The target is thymidylate synthase from Enterococcus faecalis.

Target sequence: AVTTKRLAWKSEVGELLWFLSGSTNLHDLRVFTFGRDEGQWTIWTPNYEDQAISMGYDKGNLGPVYGKQWRNFGGRDQILELIEGLKNNPHGRRHLVSAWNVAELDKMALPPCHYGFQCYV

Starting minibinder sequence: NRLLRLMRRTAIYFRERGDDKDSSEVLKVAEMVKNADGDKKIIALAMAKFLEIADKFVKKFLAKIKKEANQ

Folding the sequences together gives this model.
């Protein structure tokens, strides 16, 4: 049987890679996490069911959440900027990627902890 | 060391997905971090390399998913 620790770290790696891919689609998250999409529950499933659908998104689309923000923040690819910054100015601790794009906050489907609910992450 | 753990877990993930080449490259980057002896410049370069490898992997992986979905 798969241990709880193995499942938890696979979800963490899968989520990281999903963000890095720039995808904001729940189908892709399931494929990154589990290898295929069988409708499995994810920590982003409530965001989709409770917020994204009510905001008009469909087909697993969550709107401009972290993957979009990491790979297209106002036209900037923040991951490429981070890579270049680490190479050119290796100061060790700077991570300049931001999930908060004020111009797109009203288009995000976020976890139930958005604004007053972020504390449960 | 959380960075080493992340890199090693990512290497396992890549191997389980059949990408032994990217898995081996990530393990080499993890060795850079281990051997850096706290040198922040070497660790920063290792992080940049890790991100480049991961970026390459996710682009290939998404292309395969889209190709298979269209067949």
């Amino acid at each position: 049987a798969v241990t709880t620790k193995r499942l938890a770290w696979k979800s963490e790696v899968g989520e990281l890679l999903w963000f890095l891919s720039g995808s904001t689609n729940l189908h892709d998250l399931r494929v990154f996490t589990f290898g295929r999409d069988e409708g499995q529950w994810t920590i982003w499933t409530p965001n989709y069911e409770d917020q994204a659908i009510s905001m008009g998104y469909d087909k697993g689309n969550l709107g401009p959440v972290y993957g979009k923000q990491w790979r297209n923040f106002g036209g900037r690819d923040q991951i490429l900027e981070l890579i270049e910054g680490l190479k050119n100015n290796p100061h060790g601790r700077r991570h300049l990627v931001s999930a908060w794009n004020v111009a797109e906050l009203d288009k995000m489907a976020l976890p139930p902890c958005h604004y007053g609910f972020q504390c449960y992450v | 060391n959380r960075l080493l753990r992340l890199m090693r877990r990512t290497a396992i993930y890549f191997r389980e997905r059949g990408d032994d080449k990217d898995s081996s490259e990530v393990l080499k980057v993890a060795e850079m971090v281990k051997n850096a002896d706290g040198d922040k410049k070497i660790i920063a370069l290792a992080m940049a390399k890790f991100l480049e490898i991961a970026d390459k992997f996710v682009k290939k992986f998404l292309a395969k998913i889209k190709k298979e979905a269209n067949q």

All structures and binding outcomes here are computed predictions, and none comes from an experiment.

The first design makes the mutation Glu52→Gln in the binder's third helix, where the glutamate rests against target Ile83 and forms a salt bridge with target Lys87. The change is predicted to be tolerated, and the starting sequence remains the baseline, the best design so far. Glutamine keeps the Ile83 contact without the salt bridge, while binder Phe50 meets target Leu16. The charge pair therefore appears dispensable.

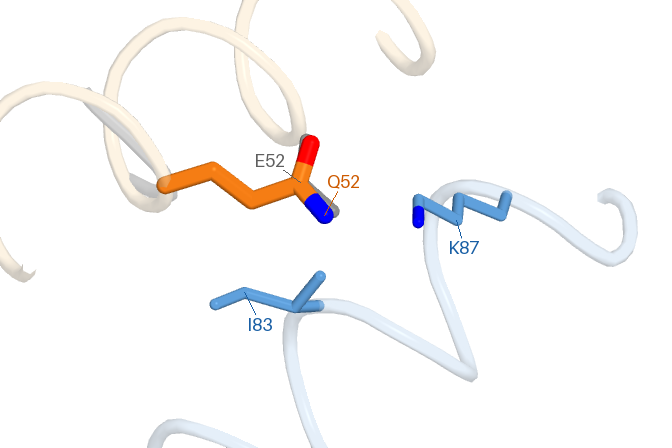
Glu52→Gln beside target Ile83 and Lys87, with the old side chain in gray, the new one in orange and target residues in blue. These views use one predicted model apiece and draw its polar contacts as dashes; only those that persist from model to model count as bonds in the text.

The second design combines Lys41→Val and Asp55→Gln, both in the third helix. The lysine lies against target Pro90, and the aspartate pairs with target Arg71. Predicted binding is essentially unchanged, so neither mutation is kept. Valine touches target Pro90 and His91, and glutamine hydrogen-bonds to Arg71, which may compensate for the lost salt bridge.

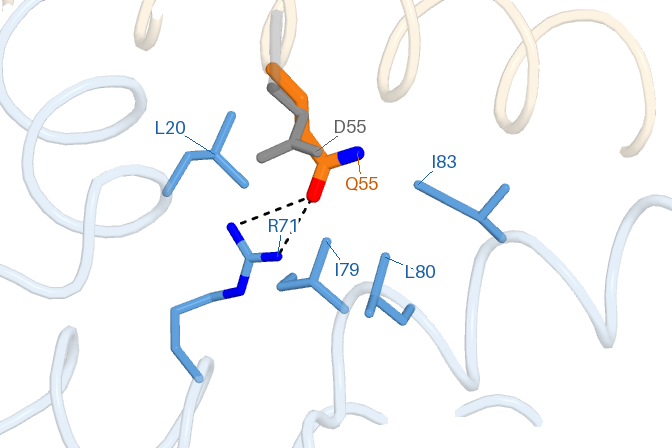
Asp55→Gln with target Arg71 and nearby Leu20, Ile79, Leu80 and Ile83.

In the first helix, Tyr13→Ile replaces a ring that contacts target Val13, Leu17 and Phe32 and hydrogen-bonds to the Phe32 backbone. This mutation is predicted to improve binding and enters the baseline. Isoleucine sits against target Trp9, Lys10 and Val13. Binder Arg17 gains a hydrogen bond to the backbone of target Thr33 and a contact with Gly35, binder Phe57 shifts from target Leu17 to Phe32, and binder Arg9 loses its salt bridge to target Glu12. A compact hydrophobic side chain may fit this target helix better while letting its neighbors settle around Phe32.

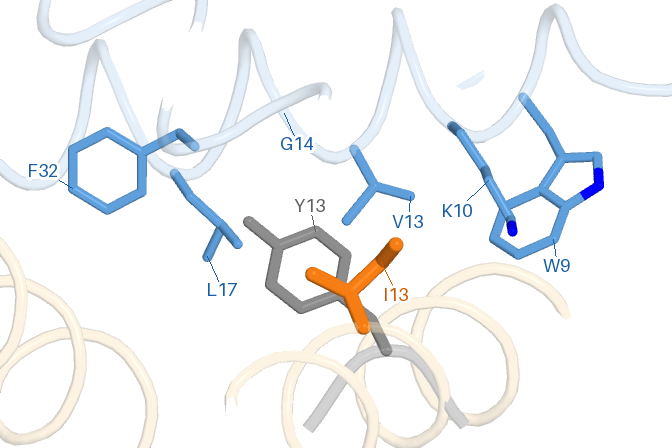
Tyr13→Ile among target Trp9, Lys10, Val13, Leu17 and Phe32.

Glu16→Asp shortens a first-helix side chain that forms a salt bridge with target Lys10. The effect on binding is predicted to be neutral, and the baseline keeps glutamate. Aspartate has the same charge but hardly reaches the lysine. The bridge probably contributes little, as is common when water competes for both charged groups.

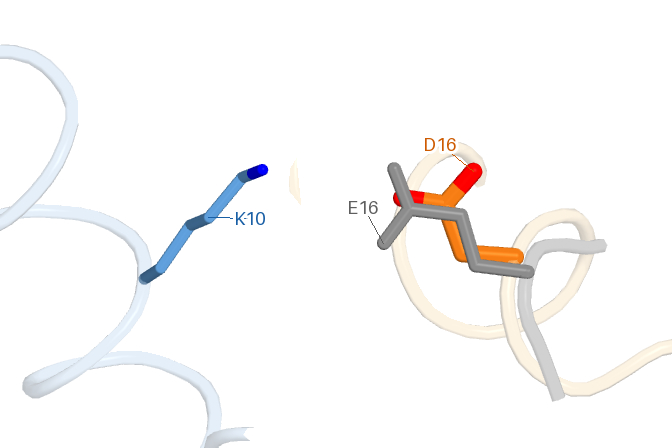
Glu16→Asp next to target Lys10.

The next design carries Arg9→Val, at a first-helix position where arginine leans on target Trp9. It is predicted to be tolerated but is not carried forward. Valine contacts target Trp9, Lys10 and Val13, and binder Arg5 also reaches the tryptophan, while binder Ile12 and Ile13 lose touch with it. The packing seems to be redistributed without a net gain.

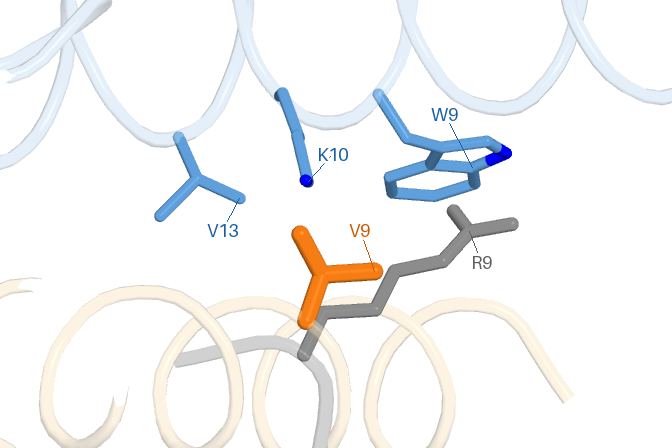
Arg9→Val with target Trp9, Lys10 and Val13.

One helical turn along, Ile12→Phe puts an aromatic ring in place of another side chain that touches target Trp9. The complex is predicted to be about as stable as before, and isoleucine stays. Phenylalanine spans target Trp9 and Lys10, while binder Ile65 loses contact with target Phe32. There appears to be room for a larger hydrophobic residue here, but no reward for it.

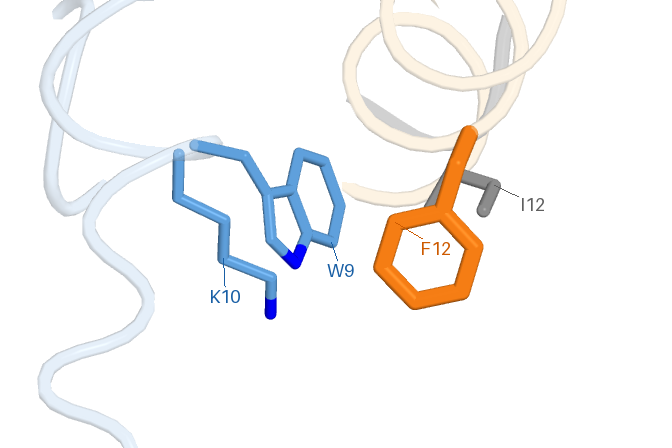
Ile12→Phe alongside target Trp9 and Lys10.

Glu52→Asp shortens the third-helix glutamate that meets target Ile83 and pairs with target Lys87. Predicted binding holds steady, leaving the baseline as it is. Aspartate only grazes those two residues, and binder Ile65 again parts from target Phe32. Together with the glutamine variant, this suggests that neither the salt bridge nor the packing at binder position 52 is essential.

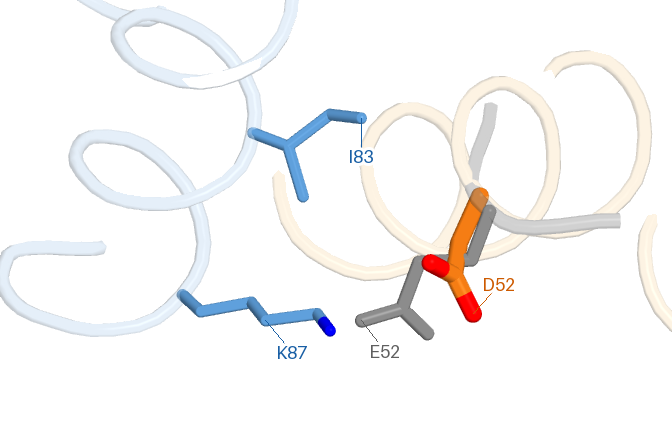
Glu52→Asp near target Ile83 and Lys87.

Another design joins Arg9→His in the first helix with Met47→Ile in the third. The arginine contacts target Trp9, and the methionine contacts target Leu86 and Ala99. The pair is predicted to be tolerated, and neither is adopted. Histidine stays on Trp9, isoleucine retains only Leu86, and binder Thr10 picks up target Val13. Both replacements may preserve enough of the original packing, although opposing effects could also cancel.

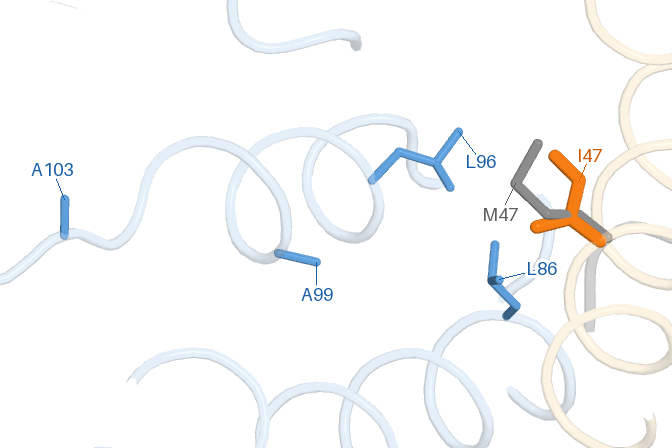
Met47→Ile with target Leu86, Leu96, Ala99 and Ala103.

Glu16→Leu removes the first-helix charge that pairs with target Lys10. It is predicted neither to boost nor to diminish binding, so the baseline stands. Leucine makes only glancing contact with the lysine, and binder Ile13 loses its own contact there. As with aspartate, the likely lesson is that the interface can do without this salt bridge.

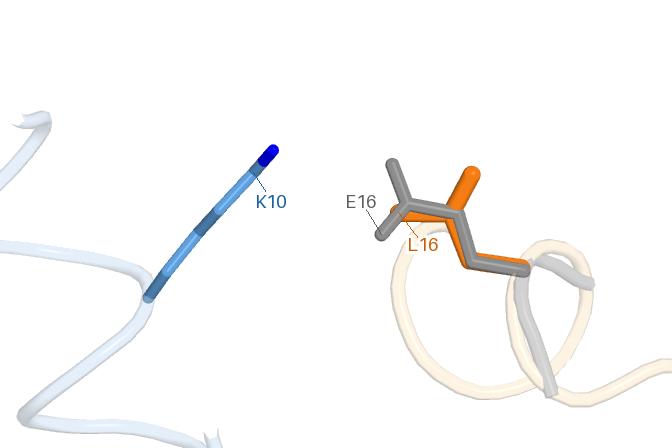
Glu16→Leu beside target Lys10.

Near the start of the first helix, Arg2→Tyr replaces a residue with no consistent partner on the target. The mutation is predicted to be neutral and is set aside. Tyrosine lies against target Trp100, Ala103 and Glu104 and hydrogen-bonds to the Ala103 backbone. The contacts do not explain why this added surface brings no benefit.

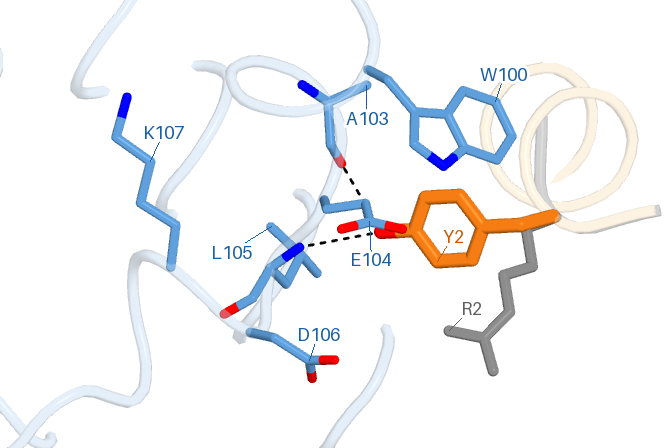
Arg2→Tyr with target Trp100 and the stretch from Ala103 to Lys107.

Lys40→Ser and Ala69→Glu alter opposite ends of the third helix, where neither original residue has a lasting target contact. Together they are predicted to stabilize the complex, and both join the baseline. Serine lightly brushes target Pro90 and His91, while glutamate hydrogen-bonds to target His27. Binder Leu62 also takes over from binder Ile65 in touching target Phe32. The new hydrogen bond may secure one end of the helix, and removing a long, charged side chain may ease the fit at the other, but neither mutation can be credited alone.

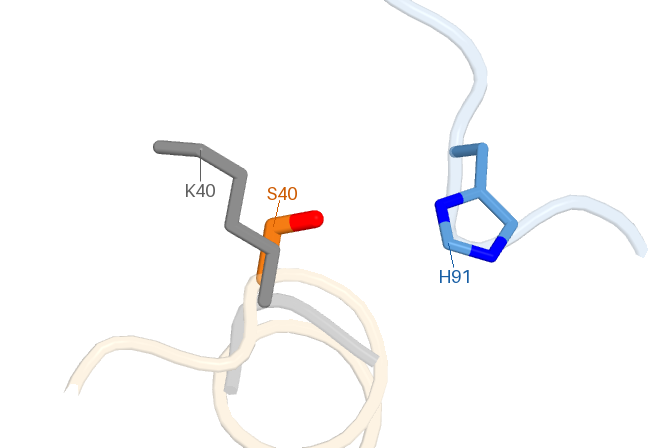
Lys40→Ser close to target His91.

Ser40→Leu then enlarges the new serine, which sits at the fringe of target Pro90 and His91. The substitution is predicted to be tolerated, and serine is retained. Leucine reaches target Leu96 instead. Since small polar and larger hydrophobic residues fare alike, the preceding gain probably does not depend on an interaction specific to serine.

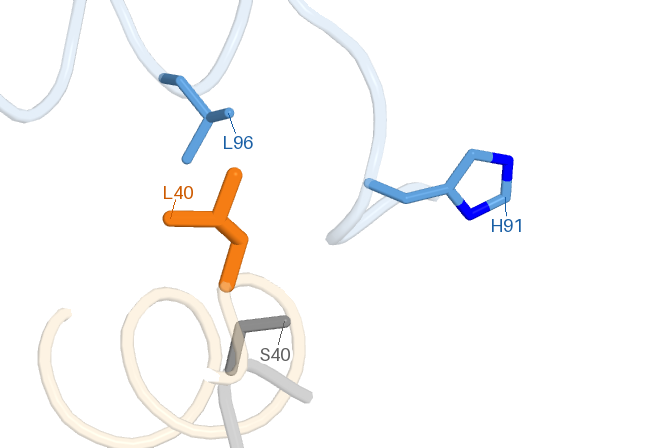
Ser40→Leu with target His91 and Leu96.

The next design places two aromatics in the third helix, Glu52→Trp and Leu62→Tyr. The glutamate engages target Ile83 and Lys87, and the leucine rests on target Asp28 and Phe32. The combination is predicted to impair binding and is dropped. Tryptophan loses the salt bridge and scarcely meets Ile83, whereas tyrosine keeps both of leucine's partners and adds a hydrogen bond to Asp28. Some contacts appear elsewhere, but binder Arg17 and Phe57 lose target Phe34 and Phe32, respectively. Losing the same bridge is tolerated in earlier designs, so poorly accommodated bulk at one or both positions is a likelier cause.

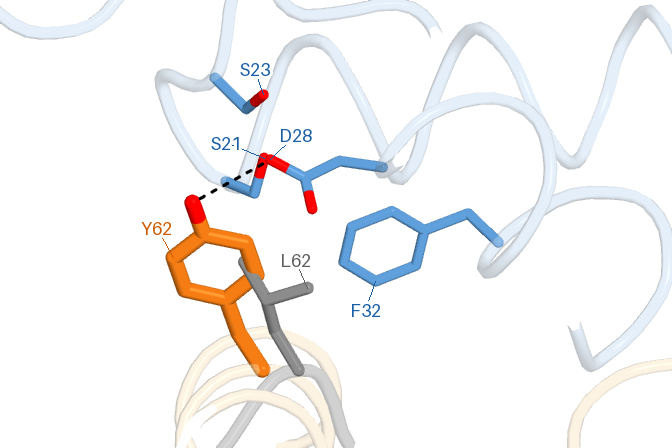
Leu62→Tyr among target Ser21, Ser23, Asp28 and Phe32.

Arg2→Pro in the first helix comes paired with Phe61→Tyr in the third. The arginine has no regular target partner, while the phenylalanine covers target Val31 and Phe32. No real change in binding is predicted, and neither mutation is kept. Proline also stays off the target. Tyrosine preserves the ring's contacts and hydrogen-bonds to the backbone of target Gly35, while binder Arg17 loses target Phe34. The shared aromatic ring is plausibly what matters at binder position 61.

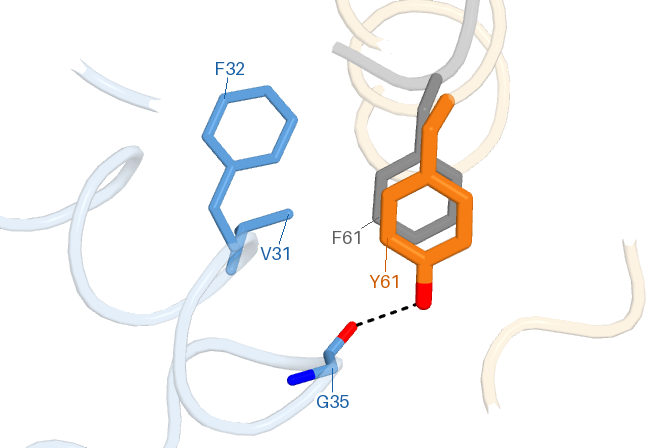
Phe61→Tyr against target Val31, Phe32 and Gly35.

Phe14→Val trims a first-helix residue that touches target Leu17. This is predicted to be tolerated, with the baseline unchanged. Valine makes no persistent target contact, and binder Phe57 and Leu62 both lose target Phe32. However, binder Ile65 gains target Asp28 and Phe32, and binder Arg17 hydrogen-bonds to the backbone of target Val31, which may offset the losses.

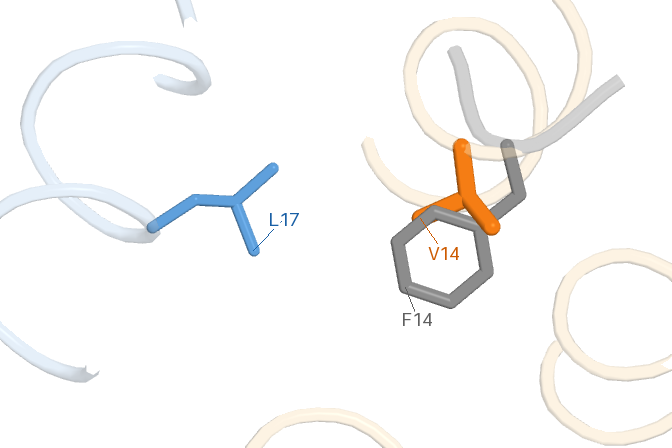
Phe14→Val near target Leu17.

Ile65→Phe exchanges a branched side chain for a ring where the third helix meets target Val31. The mutation is predicted to destabilize the complex, so isoleucine remains. Phenylalanine still touches Val31 and finds no new partner, so the contacts alone do not explain the result. One possibility is that the larger, rigid ring fits this spot less comfortably.

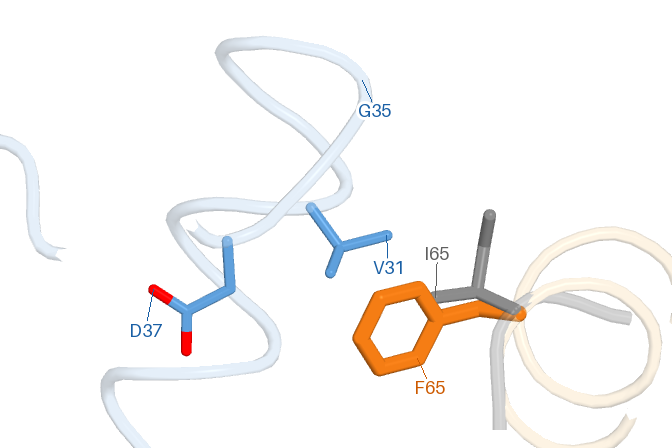
Ile65→Phe with target Val31, Gly35 and Asp37.

Arg9→Asn and Ala44→Ser change a first-helix contact with target Trp9 and a third-helix contact with target Pro90. The design is predicted to bind about as well as the baseline and does not replace it. Both contacts survive, and serine adds a hydrogen bond to the Pro90 backbone. Binder Arg2 also pairs with target Asp106, while binder Arg17 loses target Phe34. The new polar interactions may only repay the cost of displacing water.

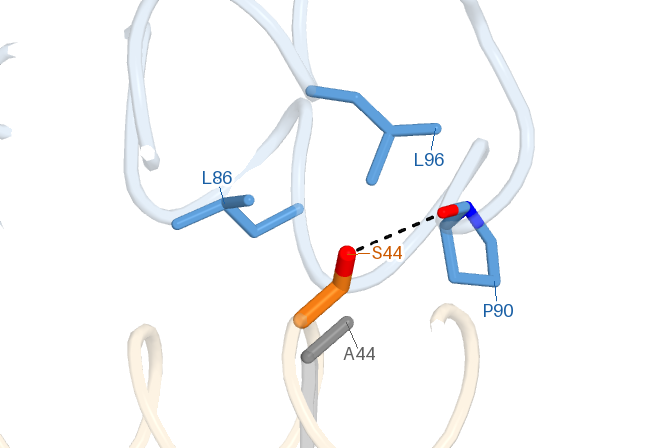
Ala44→Ser beside target Leu86, Pro90 and Leu96.

Arg9→Glu reverses the first-helix charge next to target Trp9, and the accompanying Glu69→Val replaces the third-helix residue that hydrogen-bonds to target His27. The pair is predicted to be damaging and is not adopted. The new glutamate keeps the Trp9 contact and forms a salt bridge with target Arg6, but valine only skims His27. Binder Arg5 and Leu6 replace binder Ile12 and Ile13 on the tryptophan, and binder Glu16 loses its bridge to target Lys10. Other designs tolerate valine, histidine and asparagine at binder position 9, so losing arginine is an unlikely cause. The missing His27 hydrogen bond, the new negative charge or both could be responsible.

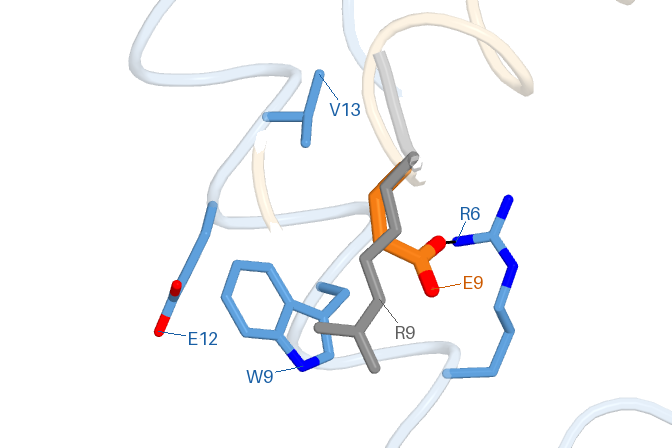
Arg9→Glu with target Arg6, Trp9, Glu12 and Val13.

The best design overall carries Tyr13→Ile, Lys40→Ser and Ala69→Glu, and it is predicted to bind far better than the starting minibinder.

Final sequence: NRLLRLMRRTAIIFRERGDDKDSSEVLKVAEMVKNADGDSKIIALAMAKFLEIADKFVKKFLAKIKKEENQ

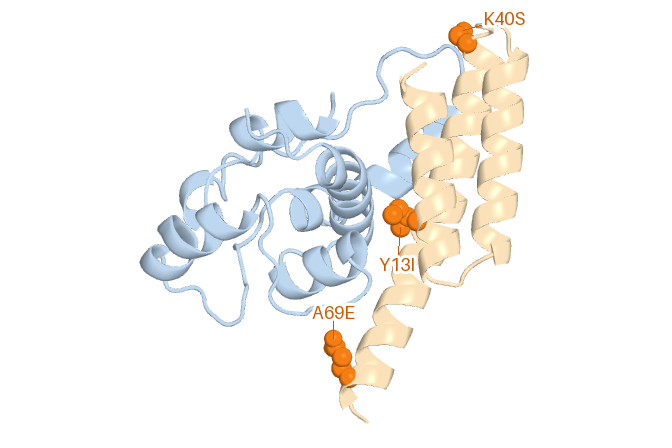
The whole final complex, with the target in pale blue, the binder in pale orange and the side chains changed by Tyr13→Ile, Lys40→Ser and Ala69→Glu as orange spheres.

For this target, the predictions favor a largely hydrophobic face built from two binder helices. The clearest preference is for compact isoleucine over tyrosine at binder position 13, against target Trp9, Lys10 and Val13, with binder Arg17 nearby bonding to the backbone of target Phe32 and Thr33. In the third helix, binder Phe57, Val58, Phe61, Leu62 and Ile65 cover the patch around target Val31 and Phe32, while binder Met47, Ala48 and Leu51 meet the patch formed by target Leu82, Ile83 and Leu86. At the ends of that helix, the favored combination is an uncharged residue at position 40 and a glutamate at position 69 that can hydrogen-bond to target His27.

Binder positions 9, 12, 14 and 16 accept some variation, and the salt bridges from binder positions 16 and 52 each appear optional. Extra contacts from binder positions 2, 44 and 61 bring no predicted gain in the designs that make them. The predictions argue against phenylalanine at binder position 65, against Glu52→Trp together with Leu62→Tyr, and against Arg9→Glu together with Glu69→Val.